Scientist: The binder covers a patch of strands and loops on a cupin type-1 domain-containing protein from Alphaproteobacteria.

The target is: MDQPEPHHLPPSTPFPNSPLPLLVYHDALPSDPAAVESLFARHGWTAAWVNGVYPFHHWHSSAHEVLGCTRGQARLRLGGPEGLLLDAIPGTVLVIPAGVAHCNEGSSPDFQVVGATDGGRDYDIVRGAPTARQRENLATLPLPKSDPVHGPGGPLPRLWRT

The starting nanobody, numbered sequentially, is: QVQLVESGGSLVQPGGSLRLSCAASGRTDDINTMGWFRQAPGKEREFVAAILLDLGATNYADSAKGRFTLSRDNTKNTVYLQMNSLKPDDTAVYYCAARRGQGFITRAERWDYWGQGTQVTVSS

Backbone model:
Amino acid sequence: MDQPEPHHLPPSTPFPNSPLPLLVYHDALPSDPAAVESLFARHGWTAAWVNGVYPFHHWHSSAHEVLGCTRGQARLRLGGPEGLLLDAIPGTVLVIPAGVAHCNEGSSPDFQVVGATDGGRDYDIVRGAPTARQRENLATLPLPKSDPVHGPGGPLPRLWRT
Amino acid sequence: QVQLVESGGSLVQPGGSLRLSCAASGRTDDINTMGWFRQAPGKEREFVAAILLDLGATNYADSAKGRFTLSRDNTKNTVYLQMNSLKPDDTAVYYCAARRGQGFITRAERWDYWGQGTQVTVSS
Repeated sequence: MDQPEPHHLPPSTPFPNSPLPLLVYHDALPSDPAAVESLFARHGWTAAWVNGVYPFHHWHSSAHEVLGCTRGQARLRLGGPEGLLLDAIPGTVLVIPAGVAHCNEGSSPDFQVVGATDGGRDYDIVRGAPTARQRENLATLPLPKSDPVHGPGGPLPRLWRT
Repeated sequence: QVQLVESGGSLVQPGGSLRLSCAASGRTDDINTMGWFRQAPGKEREFVAAILLDLGATNYADSAKGRFTLSRDNTKNTVYLQMNSLKPDDTAVYYCAARRGQGFITRAERWDYWGQGTQVTVSS
């Protein structure tokens, strides 16, 4: 079972980020977006979509998110403007805790991800510091029971231990 | 309640262009996302494009990328779908839809409000 790379992203004003690590898998996906959606959905990560990543720093207060790159490539900034820089290529998976900022700093024209959320939760799009409600969302959001790549026996439930 | 009224559907030749409009009325302060779905005969309703009303960010289905452009006019609560390089496969009823949520969600059952649809036919 392939292990993800965990990355701890401390708060970076105005972005709260998370005490939970960002998880990065390499070469962990089928190539077909529909197969990726099915993989995530079998593991409880649903409400899928297919698009790019916004070219501004943003985060979600109400959902944990998985992104799977299926086409092209992008430079993604995680955790704010001085945060981690990653190249996303086909087969790259990012499991992004609620609160962790992410931004597309440049991508090929065909860059494509399949995205989904734990439990199919709807999410907000936040570009600034958290409001009181958004802080409460972050504090009360349940931990996933399942890794989007490997399922309930996978690394995520172990690595997101509180 | 929010009402959505589409217009602009027509018969066009392959390679032609159309501009669809969707006007929202009623409790429009309750919506954050508007977009378009389409349904061809014998097929399920499929996502075409969406726009986040406050941010202006867009999401396009692969079948629409490079040919369709979604834009908005916030003063009128109207979105527009400019469709260029139309193909026979684009023939469908096009539905305007709106969501209270802000996500890129493309699954039709997650959308809150729907128009009655406007027919687009691409045929020689």

Colleague: Every structure and outcome here is a prediction, untested by experiment. The binder meets this patch mainly through its CDR2 and CDR3 loops.

Scientist: Thr106Arg, in the binder's CDR3: keep or toss?

Colleague: Toss; predicted binding worsens greatly. Thr106 only grazes target Ala48, and the arginine variant cannot be placed reliably, so contacts don't explain the loss.

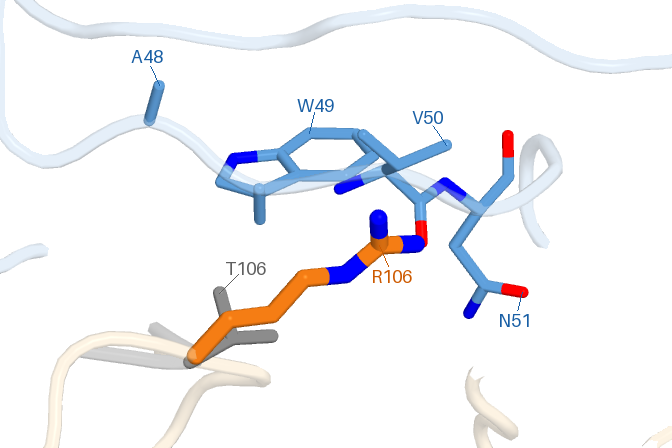
Thr106Arg laid onto the earlier pose, with the old side chain gray, the new orange, and target Ala48 through Asn51 blue. In every panel, a dashed line is a polar contact in that particular model; the text counts only contacts that most of the models share.

Scientist: With Thr106Tyr, is binding tightened or loosened?

Colleague: Loosened, by the look of the prediction. No dependable pose emerges; perhaps the ring is too bulky beside target Ala48.

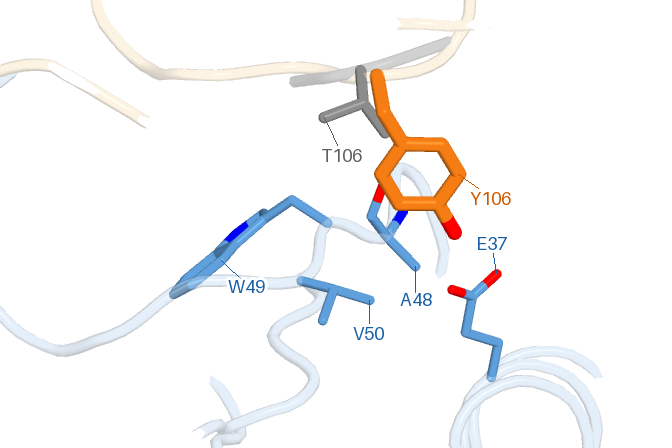
Thr106Tyr laid onto the earlier pose, near target Ala48 and Val50.

Scientist: Could you check whether Arg110Ser, in CDR3, gives the target a stronger partner?

Colleague: No, a weaker one is predicted. Arginine hydrogen-bonds to the backbone of target Gly120. Serine is probably too short for that, though the variant's placement is uncertain.

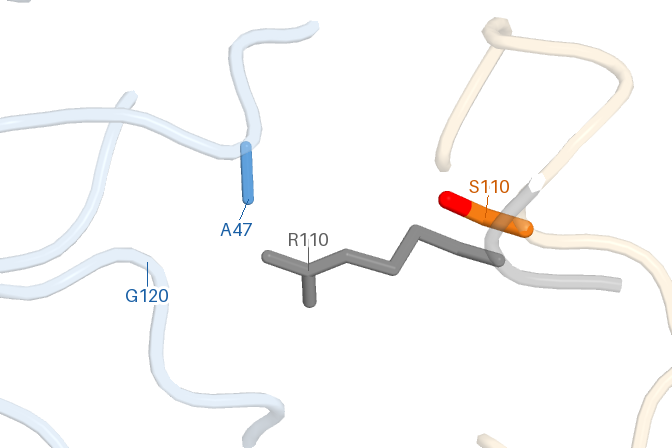
Arg110Ser beside target Ala47 and Gly120.

Scientist: I'm curious whether Gly103Gln, also in CDR3, leaves the target bound more firmly.

Colleague: Yes, far more firmly in the model, making this the current lead. Glycine merely brushes target Tyr123. Glutamine rests against target Trp49, Asp122 and Tyr123, and hydrogen-bonds to the backbones of Arg121 and Tyr123. Binder Gln102 gains a backbone bond with that tyrosine, and binder Arg110 meets target Ala47, although framework Asp62 loses its salt bridge to target Arg71.

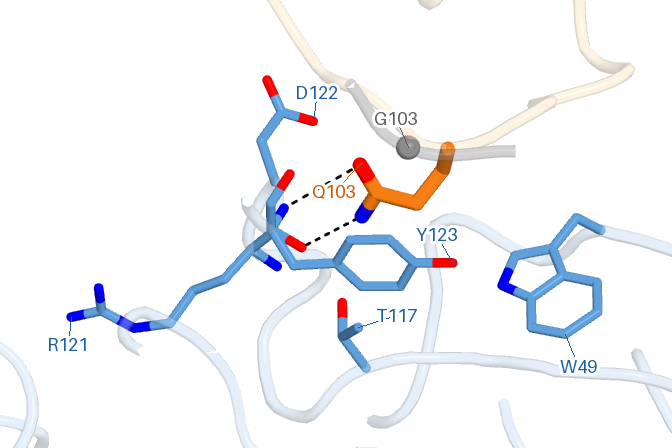
Gly103Gln with target Trp49, Arg121, Asp122 and Tyr123.

Scientist: Gly101Lys, Gln102Asn and Arg110Ile together in CDR3: keep or toss?

Colleague: Toss; computed binding worsens sharply. In the current lead, Gly101 skims target Asp122, Gln102 lies along target Tyr123 through Ile125, and Arg110 bonds to target Gly120. The variant has no trustworthy pose, and no single mutation can be blamed.

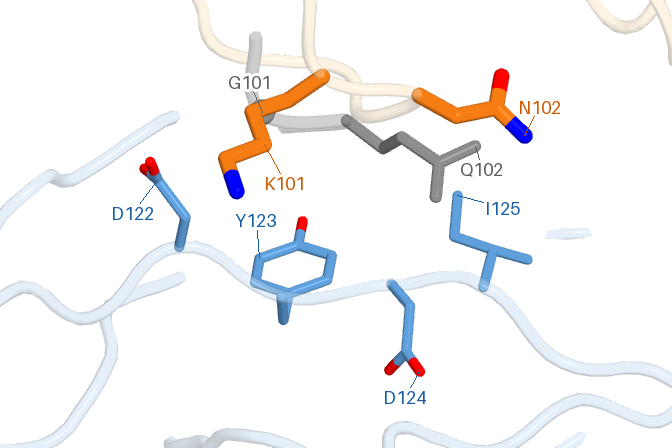
Gln102Asn and Gly101Lys along target Asp122 through Ile125.

Scientist: Does Arg107His, in CDR3, tighten or loosen binding?

Colleague: Seemingly neither, as modelled, so the current lead stays. A salt bridge with target Glu37 gives way to a hydrogen bond and packing there, plausibly an even trade.

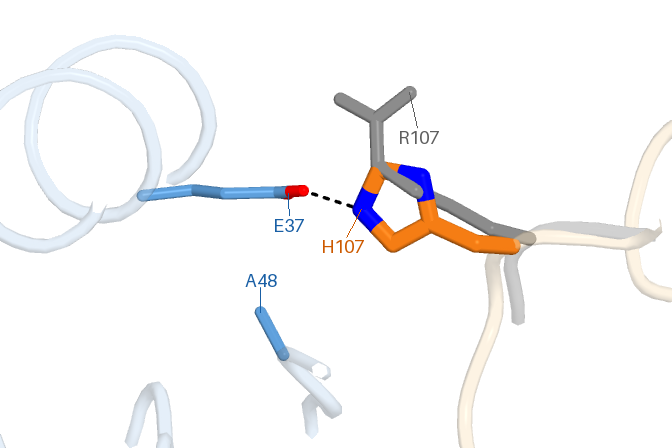
Arg107His near target Glu37 and Ala48.

Scientist: Does Thr106Arg, now alongside Gln103, make a stronger partner?

Colleague: Yes, a much stronger one is predicted, and it becomes the current lead. Threonine grazes target Ala48; arginine adds only a light touch on Val50, while binder Asn59 gains a hydrogen bond to target Asn51. That hardly explains so large a gain. Only Gln103 differs from the first round, so it may seat the loop in a way that accommodates arginine.

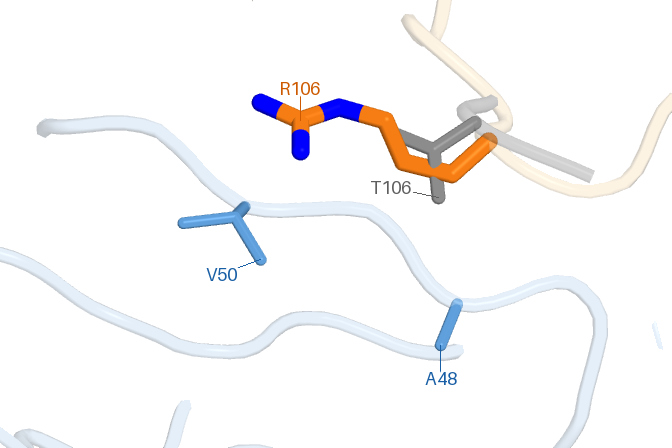
Thr106Arg beside target Ala48 and Val50.

Scientist: Do Leu52Trp and Ala57Val in CDR2, with Arg107Thr, hold the target more firmly?

Colleague: No, far less firmly, by prediction. Trp52 presses on target Tyr54 and Ile125, which leucine only skims. Val57 keeps alanine's contact with target Tyr54, and Thr107 loses arginine's faint touch on target Glu37. Binder Arg110 gains a salt bridge to target Asp122, but Gln102 loses its hold on target Tyr123 and Asp124. The mutations together may displace CDR3.

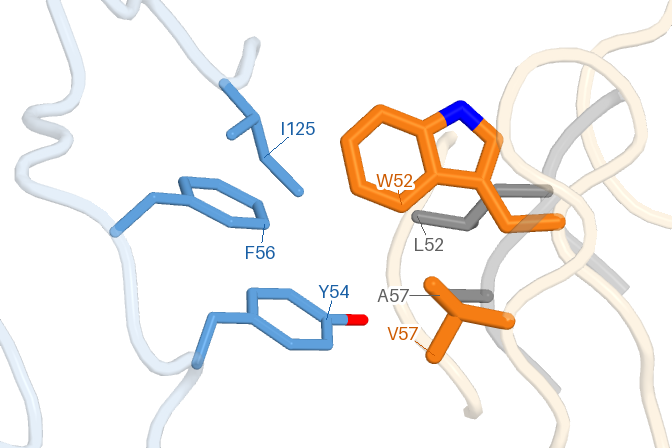
Leu52Trp and Ala57Val with target Tyr54, Phe56 and Ile125.

Scientist: Gln102Glu, Gln103Asn and Ile105Thr, all in CDR3: keep or toss?

Colleague: Toss; expected binding falls steeply. Both glutamines bond to the target backbone, and Ile105 leans on target Ala47. Adding negative charge near target Asp122 and Asp124 while shortening residue 103 could disrupt this, but without a credible pose that remains a guess.

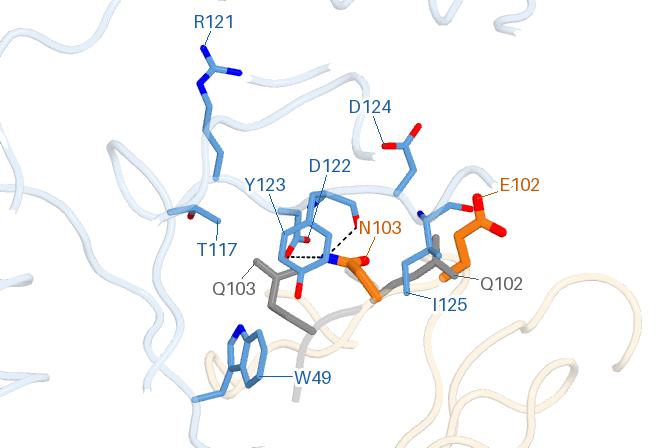
Gln103Asn and Gln102Glu near target Trp49 and Arg121 through Ile125.

Scientist: With Arg110Lys, is binding tightened or loosened?

Colleague: Loosened, the model suggests. Lysine loses the bond to target Gly120 and scarcely reaches Ala47, where arginine packs. Positive charge alone seems insufficient; arginine's longer reach and broad guanidinium group probably matter.

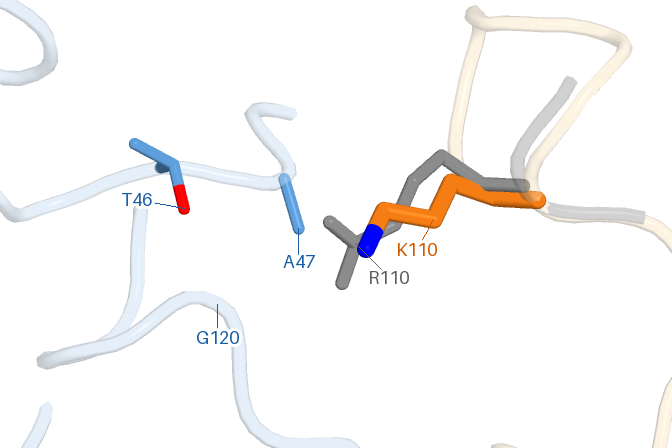
Arg110Lys with target Thr46, Ala47 and Gly120.

Scientist: Could you check whether Gln102Pro makes a stronger partner than the current lead?

Colleague: No, a weaker one, as computed. Proline still contacts target Tyr123 and Ile125, but loses the hydrogen bonds to both and the packing against Asp124. It has neither a backbone NH nor a side-chain amide, which likely explains this.

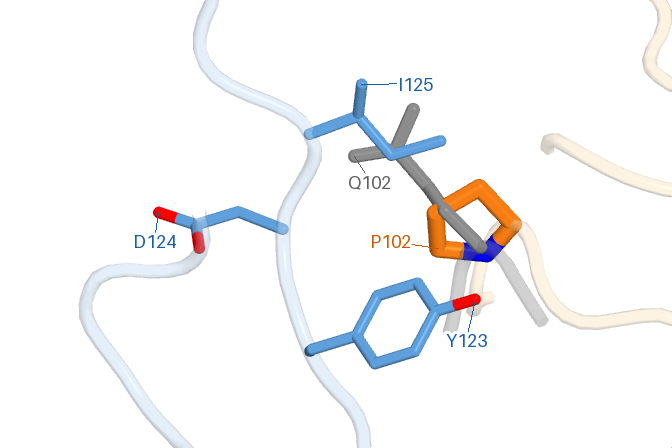
Gln102Pro beside target Tyr123, Asp124 and Ile125.

Scientist: I wonder whether Ala57Ile, Ile105Thr and Arg107Asp leave the target bound more firmly.

Colleague: Yes, more firmly in the prediction, so all three join the current lead. Ile57 extends alanine's contact with target Tyr54 to Phe56, a hydrophobic match for these rings. Thr105 stays against target Ala47 and adds hydrogen bonds to the backbones of Ala47 and Ala48, which isoleucine's side chain cannot make. Asp107 trades a faint contact with target Glu37 for faint ones with those alanines, and Arg110 settles against target Gly120. No mutation earns the credit alone.

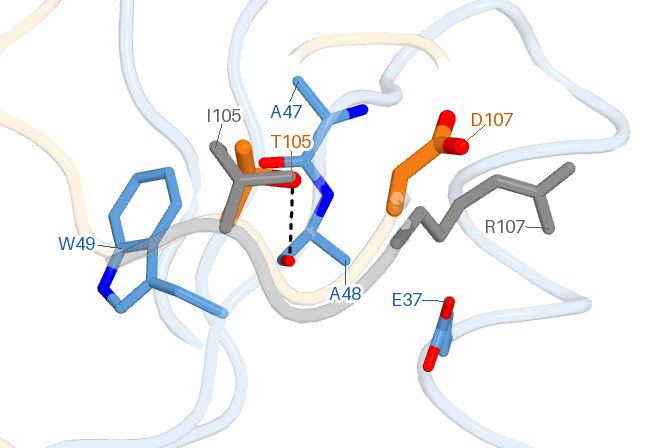
Ile105Thr and Arg107Asp near target Glu37, Ala47 and Ala48.

Scientist: Arg106Trp: keep or toss, binding-wise?

Colleague: Toss; modelled binding is far worse. Both residues lie against target Val50, but tryptophan loses the backbone bond with target Ala48. Binder Gln102 lets go of target Tyr123, and Gln103 swaps its bond to target Arg121 for one to Ala47. The rigid ring may shift the loop.

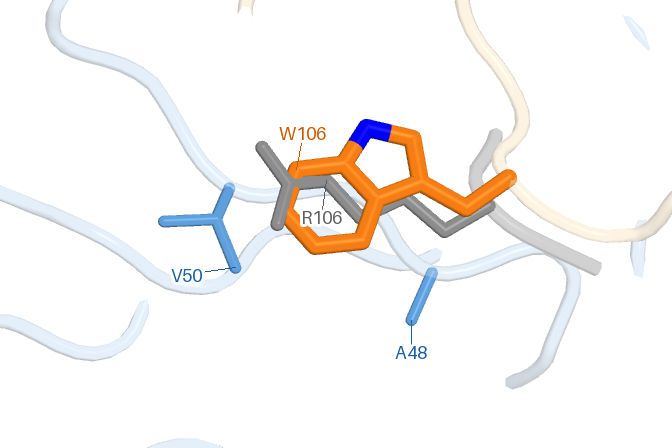
Arg106Trp beside target Ala48 and Val50.

Scientist: Does Gln103Met tighten or loosen binding?

Colleague: Loosens it greatly, going by the prediction. Methionine still touches target Asp122 and Tyr123, but loses Trp49 and both hydrogen bonds to the target backbone. Binder Asn59, Asp62 and Gln102 also lose polar contacts. Similar bulk apparently cannot replace the amide.

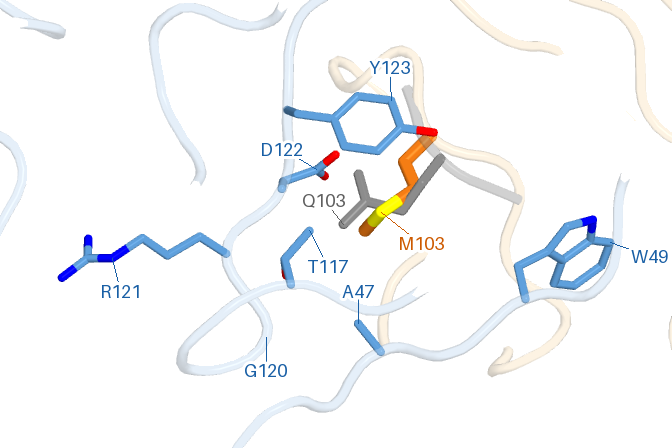
Gln103Met with target Trp49, Arg121, Asp122 and Tyr123.

Scientist: Do Leu55Ala in CDR2, Gly101Thr and Arg110Ala give the target a stronger partner?

Colleague: No, a far weaker one is expected. Leu55 covers target Ile125, the Gly101 backbone bonds to target Asp122, and Arg110 bonds to target Thr46 and Gly120. The alanines probably give up contacts, but the pose is unresolved and the effects cannot be separated.

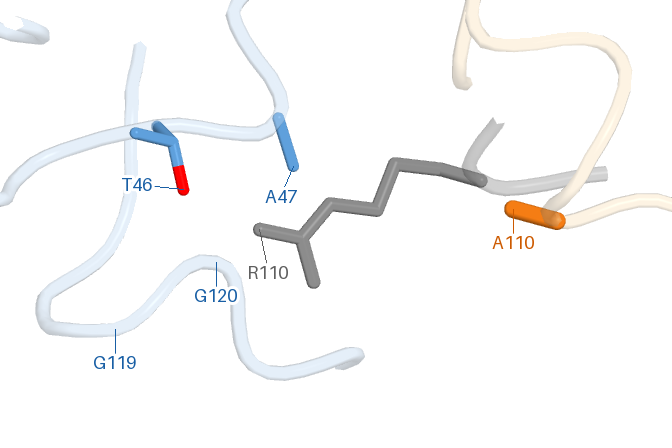
Arg110Ala near target Thr46, Ala47 and Gly120.

Scientist: Which design comes out best?

Colleague: The one carrying Ala57Ile, Gly103Gln, Ile105Thr, Thr106Arg and Arg107Asp, predicted to bind far better than the start: QVQLVESGGSLVQPGGSLRLSCAASGRTDDINTMGWFRQAPGKEREFVAAILLDLGITNYADSAKGRFTLSRDNTKNTVYLQMNSLKPDDTAVYYCAARRGQQFTRDAERWDYWGQGTQVTVSS

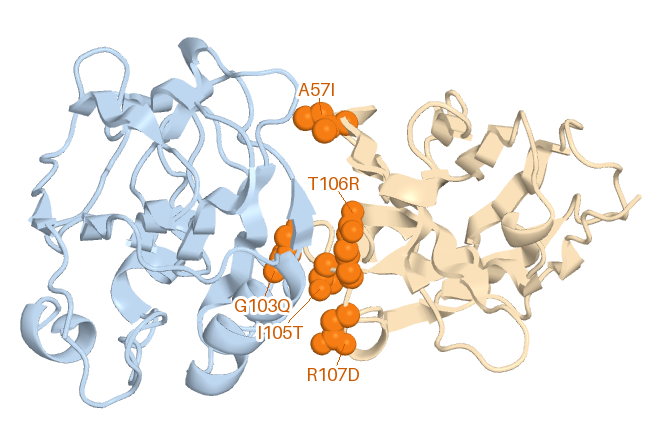
The final complex, with the target pale blue, the binder pale orange and mutated side chains as orange spheres.

Scientist: So what does this target want from a binder?

Colleague: The predictions favor a CDR3 that hydrogen-bonds to the backbone of the target's loops: glutamines at 102 and 103 along target Arg121 through Ile125, and arginine at 110 reaching target Gly120. They favor arginine at 106 once Gln103 is present. As a group, they also favor hydrophobic Ile57 against target Tyr54 and Phe56, with hydroxyl-bearing Thr105 and Asp107 beside target Ala47 and Ala48. They argue against aromatic rings at 106, proline at 102, losing the amide at 103 and shortening residue 110.